Variants of an antibody Fv against a bacterial plasmid stabilization protein

The starting design is an antibody Fv that sits against a largely helical face of a bacterial plasmid stabilization protein, mainly through its first two heavy-chain CDR loops. Every structure and binding outcome here is computed, and none has been measured.

Target sequence: MKIIWSPTARSKTRQILEYISKDNTDAALALLDQFEEKVEELRQNPLVGRVLPETNNQSIREIVVRKNYGVIYEVFQNSIEILTVRHFRQDFSISKL

Starting design: VH: EVQLVQSGAEVKKPGASVKVSCKASGYNFKKYFIHWVRQAPGQGLEWIGGILPWYGVTFYRRKFQGRVTMTADTSTSTVYMELSSLRSEDTAVYYCARFGDGKSNFAYWGQGTLVTVSS VL: DVQVTQSPSSLSASVGDRVTITCRSSESNNGFSGKNDLSWYLHKPGKAPQLLIYEVSNRASGVPDRFSGSGSGTDFTLTISSLQPEDFATYYCQQSRGNTSTFGQGTKVEIK

A model of the two together, with the target as the first chain:
């Protein structure tokens, strides 16, 4: 099972790490370790994430990291694509402005 | 064991650029920042900046912004530091360094690369 | 940006002497972790710097007991209880804050 990081997912992860690193680079790296660990677990359990009903696609799912972050991914036959990463306390309606 | 192995000495003219490499081994390359620190003759240690490989997180000391670029090649576990518009004051030994696990101190250092800028 | 100032800039000492070097930072570094990230390094010509002390008072692996660190707030001290021949070097303090690191200007310890 191949794991592919989309450009969007890498960029969102980079932005989160840059934000946290202004205060503490060790905390940023600890969070990154948890993202990658949770993503690696998807190889054994690709369907563990909750389905996102707004997508109308049973293959697009989300796992939670450190209760505040979501990793949104899509399951294919031989691969998993990490689509994006989000912070749950960020308002998505604001990001549309 | 963590090892950082740097490229060899360079001699450059003012106005040129230099690109120093730092090959890392013994740990997960993309999970740690690599920092650069230099020492000019008769001067103290000076931090330049750092990079998180693959994700591309970079931060540079303000004095070097606009002249320094850090890149990484995850396939070879190598970080590059490029310093442009060289001046004689940039003559120094350049070190790459990494923090210890869960720390904010430089536990691991490369052997250093002498960059000489002379007319 | 945090500024870090060492004192003295240089000193002369004999083998067996007690040596004290001070470091003052412009800001207290009790950030989100609650840890102070003040570190001390030994540097000899032709060699990479060597970590001696991290988080104010913790000796790095393999560092002899004669090296000790102390301090709080903005004021920190490196002490060498009995100077040895291999201890003649330049010493730097360093503090990290956020994504930046700052070194003191160094203290050269020379043989008397």
């Amino acid at each position: 099972m191949k794991i592919i990081w989309s450009p969007t997912a890498r960029s969102k992860t980079r932005q989160i790490l840059e934000y946290i690193s202004k205060d503490n680079t060790d905390a940023a790296l600890a969070l990154l370790d948890q993202f990658e660990e949770k993503v690696e677990e998807l190889r054994q359990n690709p369907l563990v994430g909750r389905v996102l009903p707004e997508t109308n696609n049973q293959s697009i799912r989300e796992i939670v990291v450190r209760k505040n972050y979501g990793v949104i991914y899509e399951v294919f036959q031989n691969s998993i694509e990490i689509l994006t990463v989000r912070h749950f306390r960020q308002d998505f309606s604001i990001s549309k402005l | 064991e963590v090892q950082l192995v740097q490229s060899g000495a360079e001699v450059k003219k003012p106005g040129a650029s230099v690109k120093v490499s730092c090959k890392a081994s013994g740990y997960n390359f993309k999970k740690y920042f690599i920092h650069w620190v230099r020492q000019a003759p008769g001067q103290g240690l000076e931090w330049i900046g750092g990079i998180l490989p693959w994700y591309g997180v970079t931060f540079y000391r303000r004095k070097f912004q606009g002249r320094v670029t850090m890149t990484a090649d995850t396939s070879t576990s190598t970080v590059y530091m490029e310093l442009s518009s060289l001046r004689s004051e940039d003559t120094a030994v350049y070190y790459c360094a990494r923090f210890g696990d869960g720390k904010s101190n430089f536990a691991y250092w490369g052997q250093g690369t002498l960059v000489t800028v002379s007319s | 940006d945090v500024q870090v100032t060492q004192s003295p800039s240089s000193l002369s000492a004999s083998v067996g002497d007690r040596v004290t070097i001070t470091c003052r930072s412009s800001e207290s570094n009790n950030g989100f972790s609650g840890k102070n990230d003040l570190s001390w390094y030994l540097h000899k010509p032709g060699k990479a710097p060597q970590l001696l002390i991290y988080e104010v008072s913790n000796r790095a692996s393999g560092v002899p007991d004669r090296f000790s660190g102390s301090g709080s707030g903005t004021d920190f001290t490196l002490t060498i209880s009995s100077l040895q021949p291999e201890d003649f070097a330049t010493y730097y303090c360093q503090q990290s804050r956020g994504n930046t690191s700052t070194f003191g200007q160094g203290t050269k310890v020379e043989i008397k």

Residues are numbered sequentially along each chain. Heavy-chain F33, L52, W54, Y55 and V57 lie against the target, while heavy-chain K31 forms salt bridges with target D33 and E36. Light-chain N99 rests on target S21, their backbones joined by a hydrogen bond. Each candidate is made from, and compared with, the best design so far, called the working design.

The first candidate is heavy-chain K103Y, at a CDR-H3 lysine that grazes target D26. Carrying K103Y, the binder is predicted to bind far worse than the working design, which stays unchanged. No reliable pose emerges, and the lysine's faint contact does not explain the loss.

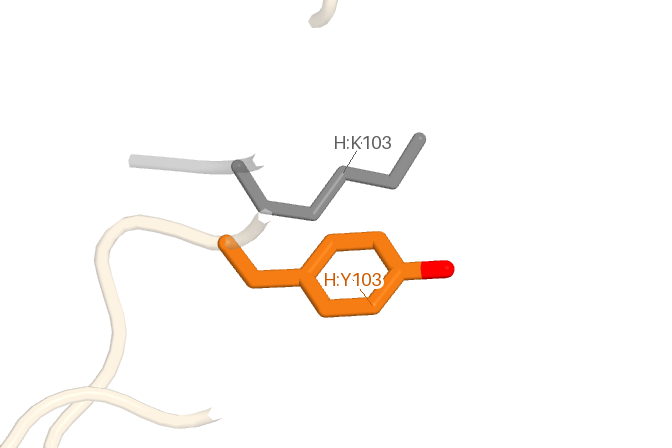
Heavy-chain K103Y is shown with the old side chain gray and the new one orange; target residues, blue in close-ups, are too distant to appear here. These views use one predicted model apiece and draw its polar contacts as dashes; the text counts only contacts that most of the models share.

Light-chain G98Q replaces a CDR-L3 glycine that skims the target from S21 through T25. The binder bearing G98Q is modelled to engage the target far less tightly, so glycine stays. Its placement is uncertain, but the loop may pass too close to the target to accept a side chain easily.

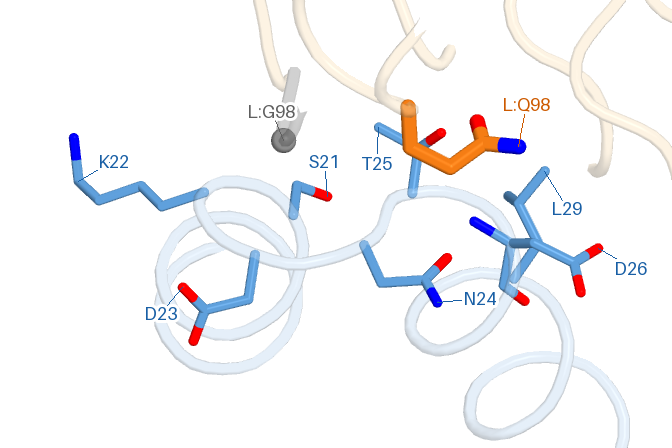
Light-chain G98Q is laid onto the earlier pose beside target S21 through D26 and L29.

Heavy-chain G56W alters a CDR-H2 glycine in faint contact with target R14. Should it be made, recognition is expected to deteriorate sharply, and it is not kept. The new contacts are unresolved; the loop may need glycine's small size or backbone freedom.

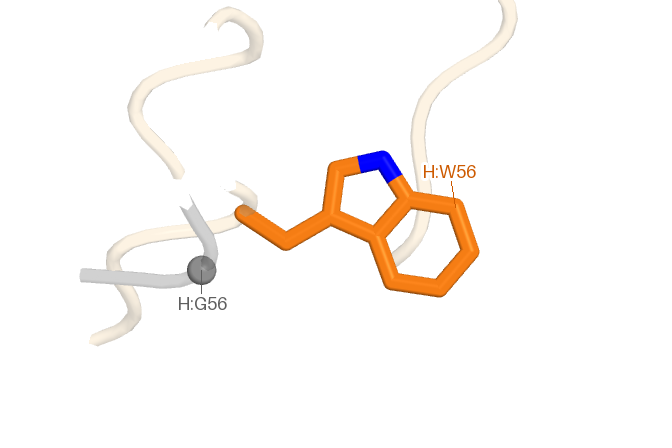
Heavy-chain G56W is shown with no target residue near enough to draw.

The next candidate combines heavy-chain V57I + heavy-chain F99Y + light-chain G98P. The valine nestles against target R14, L17 and E18, the phenylalanine has no lasting contact, and the glycine skims target S21 through T25. Introducing these mutations greatly lowers predicted affinity, and all are dropped. The pose is unreliable and no mutation can be singled out, although losing light-chain G98 has already been costly on its own.

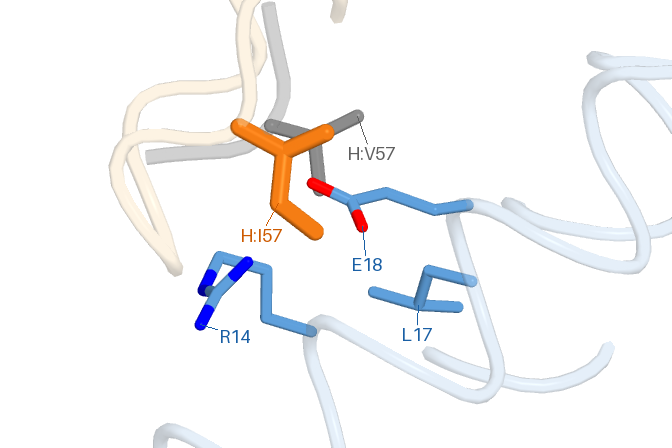
Heavy-chain V57I is laid onto the earlier pose beside target R14, L17 and E18.

Heavy-chain G102T changes a CDR-H3 glycine that brushes target D26. The model suggests that G102T leaves affinity about where it was, and the working design stands. Threonine makes no persistent contact, so this position probably contributes little directly.

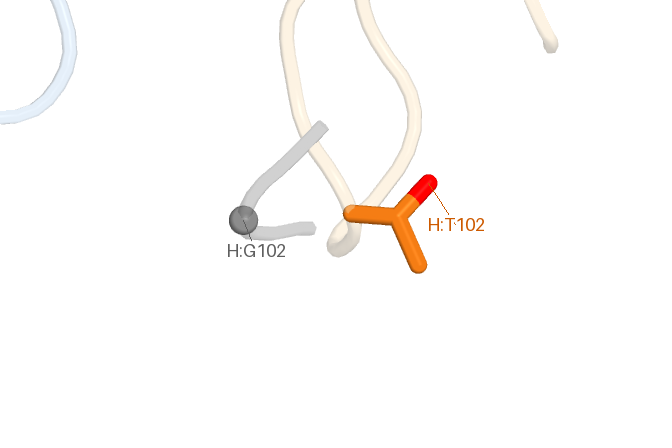
Heavy-chain G102T is shown with the old binder laid onto the new pose and no target residue in range.

Heavy-chain W54M replaces a CDR-H2 tryptophan that lies against target W5 and R10 and makes a backbone hydrogen bond to the latter. Carrying W54M, the binder is predicted to bind far worse, so tryptophan remains. No dependable structure results, but a flexible methionine plausibly cannot replace the broad, flat ring against aromatic and arginine side chains.

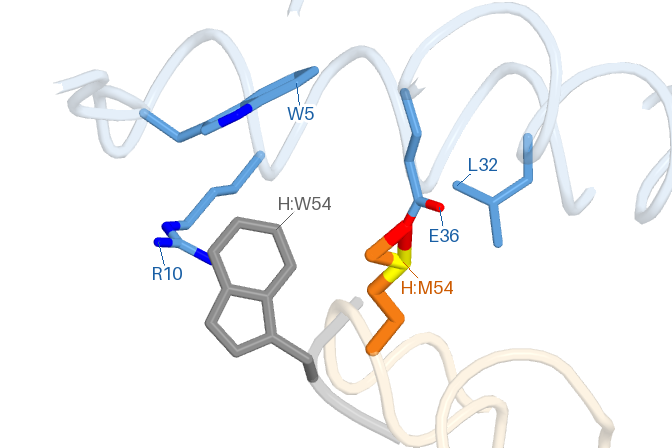
Heavy-chain W54M is shown with target W5, R10, L32 and E36.

Another candidate combines heavy-chain K30T + light-chain F32D + light-chain D37Y. The lysine just reaches target L32, and neither CDR-L1 residue touches the target consistently. The binder bearing these mutations is modelled to engage the target more tightly, and it becomes the working design. Light-chain Y37 now hydrogen-bonds to target D26, while heavy-chain T30 keeps the faint contact and light-chain D32 makes no steady one. Trading an acid for a longer hydrogen-bond donor may suit the target's aspartate, but the gain belongs to the set as a whole.

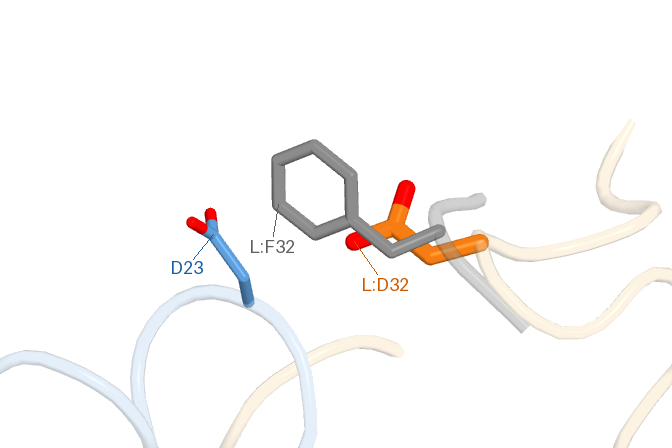
Light-chain F32D is shown with target D23.

Heavy-chain V57L lengthens the side chain seated against target R14, L17 and E18. Should it be made, recognition is expected to deteriorate greatly, so valine is retained. The leucine cannot be placed with confidence. Since both residues are hydrophobic, the site probably selects for valine's compact shape.

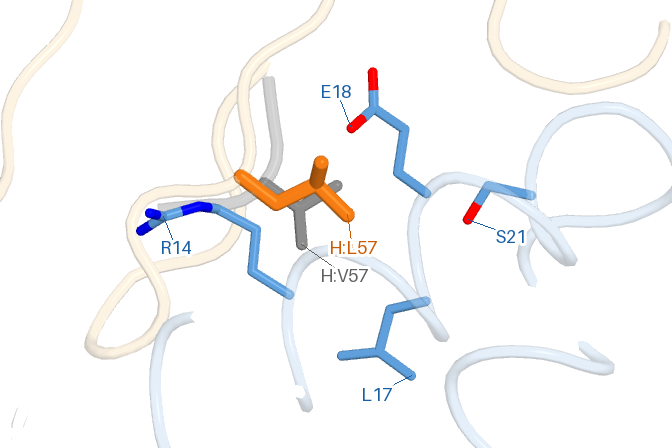
Heavy-chain V57L is shown with target R14, L17, E18 and S21.

Heavy-chain Y55I replaces a CDR-H2 tyrosine that presses on target T13 and L32 and hydrogen-bonds to target E36. Introducing Y55I lowers predicted affinity steeply, and it is set aside. No trustworthy pose is found. Isoleucine lacks the hydroxyl and presumably covers this patch less well than an aromatic ring.

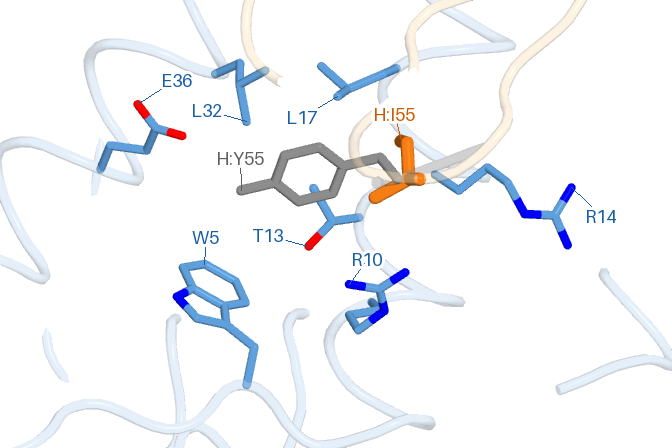
Heavy-chain Y55I is shown with target W5, R10, T13, R14, L17, L32 and E36.

Heavy-chain F33I changes the CDR-H1 phenylalanine resting on target T25 and L29. The model suggests that F33I leaves affinity far lower than before, so phenylalanine stays. The new contacts are uncertain, but a shorter, branched side chain may fail to fill the space against the target's leucine.

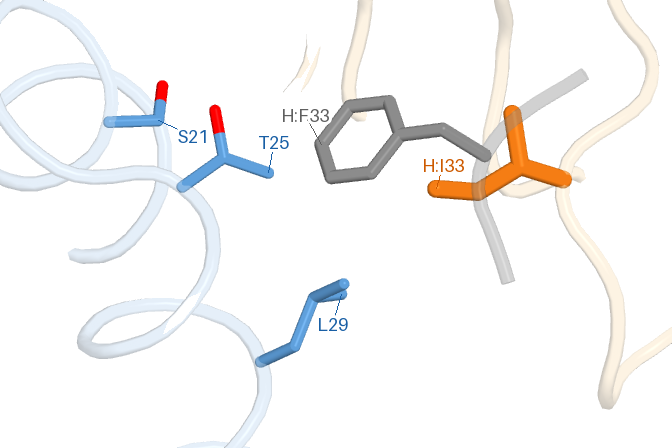
Heavy-chain F33I is shown with target S21, T25 and L29.

Light-chain S96Q alters a CDR-L3 serine with no regular target contact. Carrying S96Q, the binder is predicted to bind better than the working design, and it takes that role. Glutamine just reaches target T25. Its length may help fill the edge of the interface, though so light a touch hardly explains the gain.

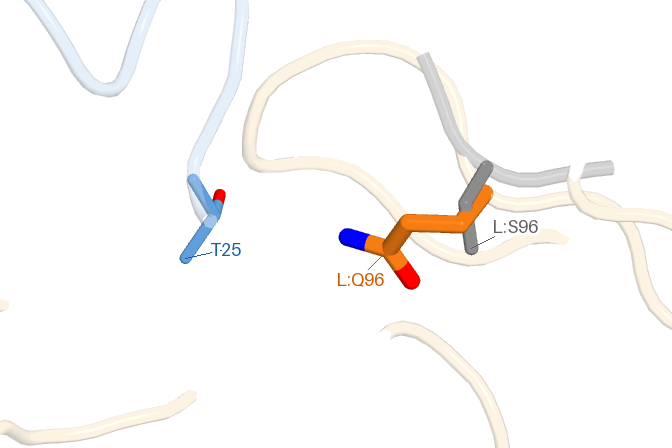
Light-chain S96Q is shown with target T25.

Light-chain G98M returns to the glycine that skims target S21 through T25. The binder bearing G98M is modelled to engage the target far less tightly and is discarded. It has no reliable pose. With nonpolar methionine faring like polar glutamine, crowding or backbone shape seems a likelier cause than polarity.

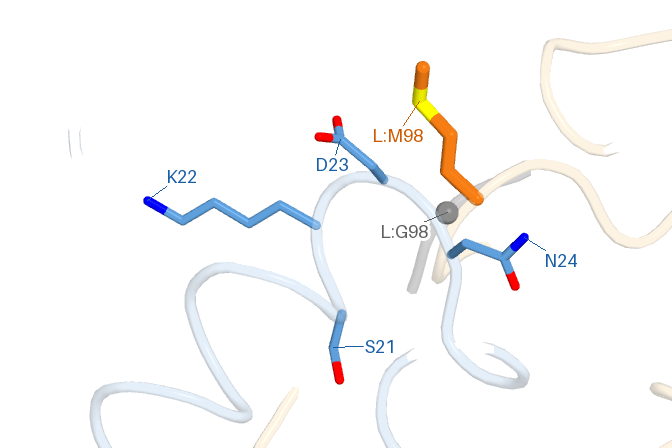
Light-chain G98M is shown with target S21, K22, D23 and N24.

Heavy-chain F59Y adds a hydroxyl to a CDR-H2 ring that leans on target S21. Should it be made, recognition is expected to deteriorate severely, so phenylalanine is kept. The tyrosine contacts target E18 and S21 and hydrogen-bonds to the backbone of that glutamate. These contacts do not explain the loss, although the hydroxyl may cost more to strip of water than its bond repays.

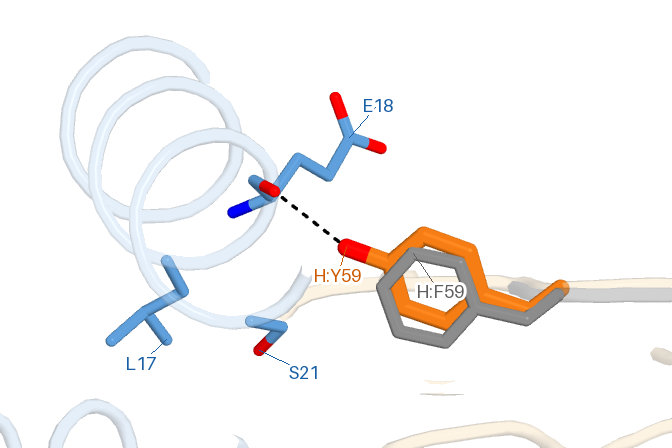
Heavy-chain F59Y is shown with target L17, E18 and S21.

Heavy-chain Y55W revisits the tyrosine that covers target T13 and L32 and hydrogen-bonds to target E36. Introducing Y55W raises predicted affinity, and the mutation joins the working design. Tryptophan gives up the hydrogen bond but spreads across target W5, T13, L32 and E36, while heavy-chain W54 regains the contact with target W5 seen at the start. Taken with the isoleucine result, this suggests that aromatic area matters more here than the hydroxyl.

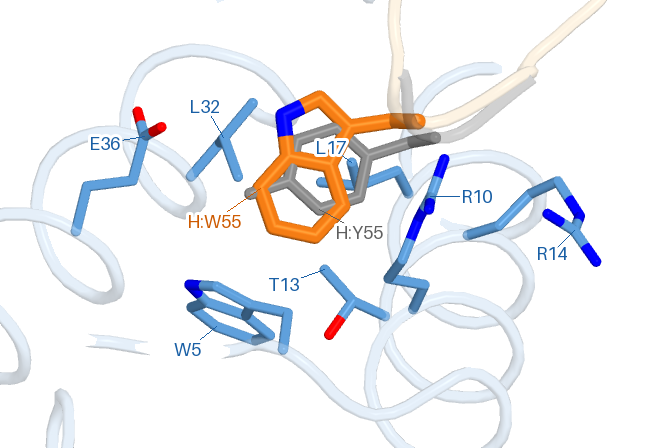
Heavy-chain Y55W is shown with target W5, R10, T13, R14, L17, L32 and E36.

Heavy-chain K31W replaces the CDR-H1 lysine that forms salt bridges with target D33 and E36. The model suggests that K31W leaves affinity far lower than before, and lysine remains. The pose is doubtful, but a bulky neutral ring cannot balance these acids, which likely accounts for the loss.

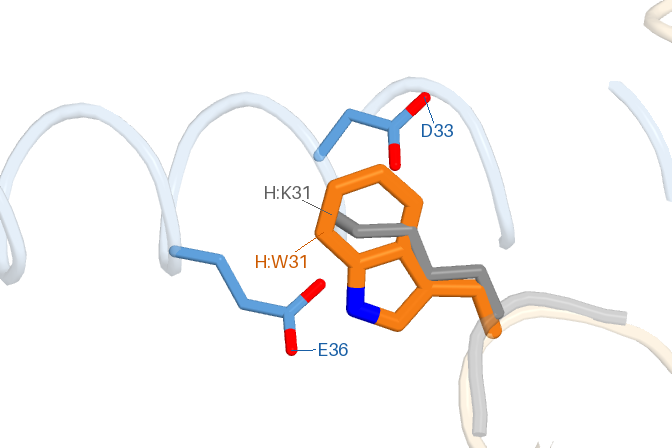
Heavy-chain K31W is laid onto the earlier pose beside target D33 and E36.

A further candidate combines heavy-chain V57Y + heavy-chain G102N + light-chain N99Q. The valine sits against target R14, L17 and E18, the glycine brushes target D26, and the asparagine touches target S21 and bonds to it backbone to backbone. Carrying these mutations, the binder is predicted to bind far worse, and none is adopted. No dependable pose emerges. Tyrosine may overfill a site that already disfavors leucine, but the effects cannot be separated.

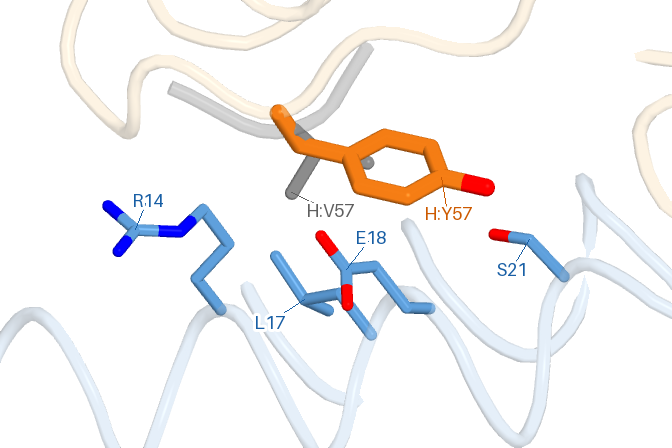
Heavy-chain V57Y is shown with target R14, L17, E18 and S21.

Light-chain G98E puts an acid in place of the glycine alongside target S21 through T25. The binder bearing G98E is modelled to engage the target far less tightly, leaving the working design unchanged. Glutamate presses against target K22 and D23, close to the latter's like charge, and light-chain N99 loses its backbone hydrogen bond with target S21. Repulsion may contribute, but the neutral replacements suggest that side chains here disturb the loop's fit regardless of charge.

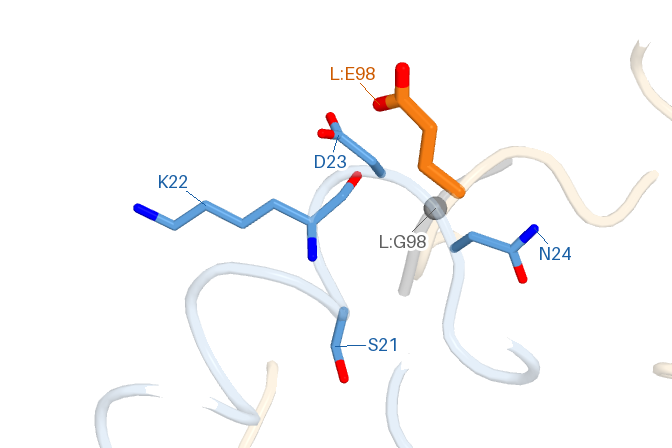
Light-chain G98E is shown with target S21, K22, D23 and N24.

The best design of the series carries heavy-chain K30T + Y55W and light-chain F32D + D37Y + S96Q. It is predicted to bind far better than the starting design, and its interface is modelled with confidence. In that structure, heavy-chain S104 hydrogen-bonds to target D26, and light-chain Y37 is not among the main contacts.

Final design: VH: EVQLVQSGAEVKKPGASVKVSCKASGYNFTKYFIHWVRQAPGQGLEWIGGILPWWGVTFYRRKFQGRVTMTADTSTSTVYMELSSLRSEDTAVYYCARFGDGKSNFAYWGQGTLVTVSS VL: DVQVTQSPSSLSASVGDRVTITCRSSESNNGDSGKNYLSWYLHKPGKAPQLLIYEVSNRASGVPDRFSGSGSGTDFTLTISSLQPEDFATYYCQQQRGNTSTFGQGTKVEIK

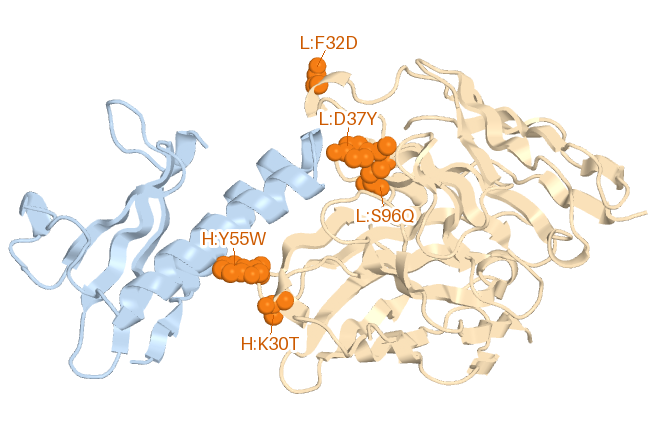
The final complex shows the target in pale blue and the binder in pale orange, with side chains that differ from the start as orange spheres.

Against this target, the predictions favor a closely fitted, largely aromatic heavy-chain surface. It has tryptophans at 54 and 55 over target W5, R10, T13, L32 and E36, heavy-chain F33 and L52 on target L29, a compact heavy-chain V57 against target R14, L17 and E18, and heavy-chain F59 beside target E18 and S21. They also favor a positive heavy-chain K31 facing target D33 and E36, a hydrogen-bond donor for target D26, glutamine at light-chain 96, and light-chain G98 next to the backbone bond between light-chain N99 and target S21. They disfavor replacing that glycine, exchanging the contact rings for nonaromatic side chains, adding bulk at heavy-chain 56 or 57, and placing tryptophan at heavy-chain 31 or tyrosine at heavy-chain 59 or 103.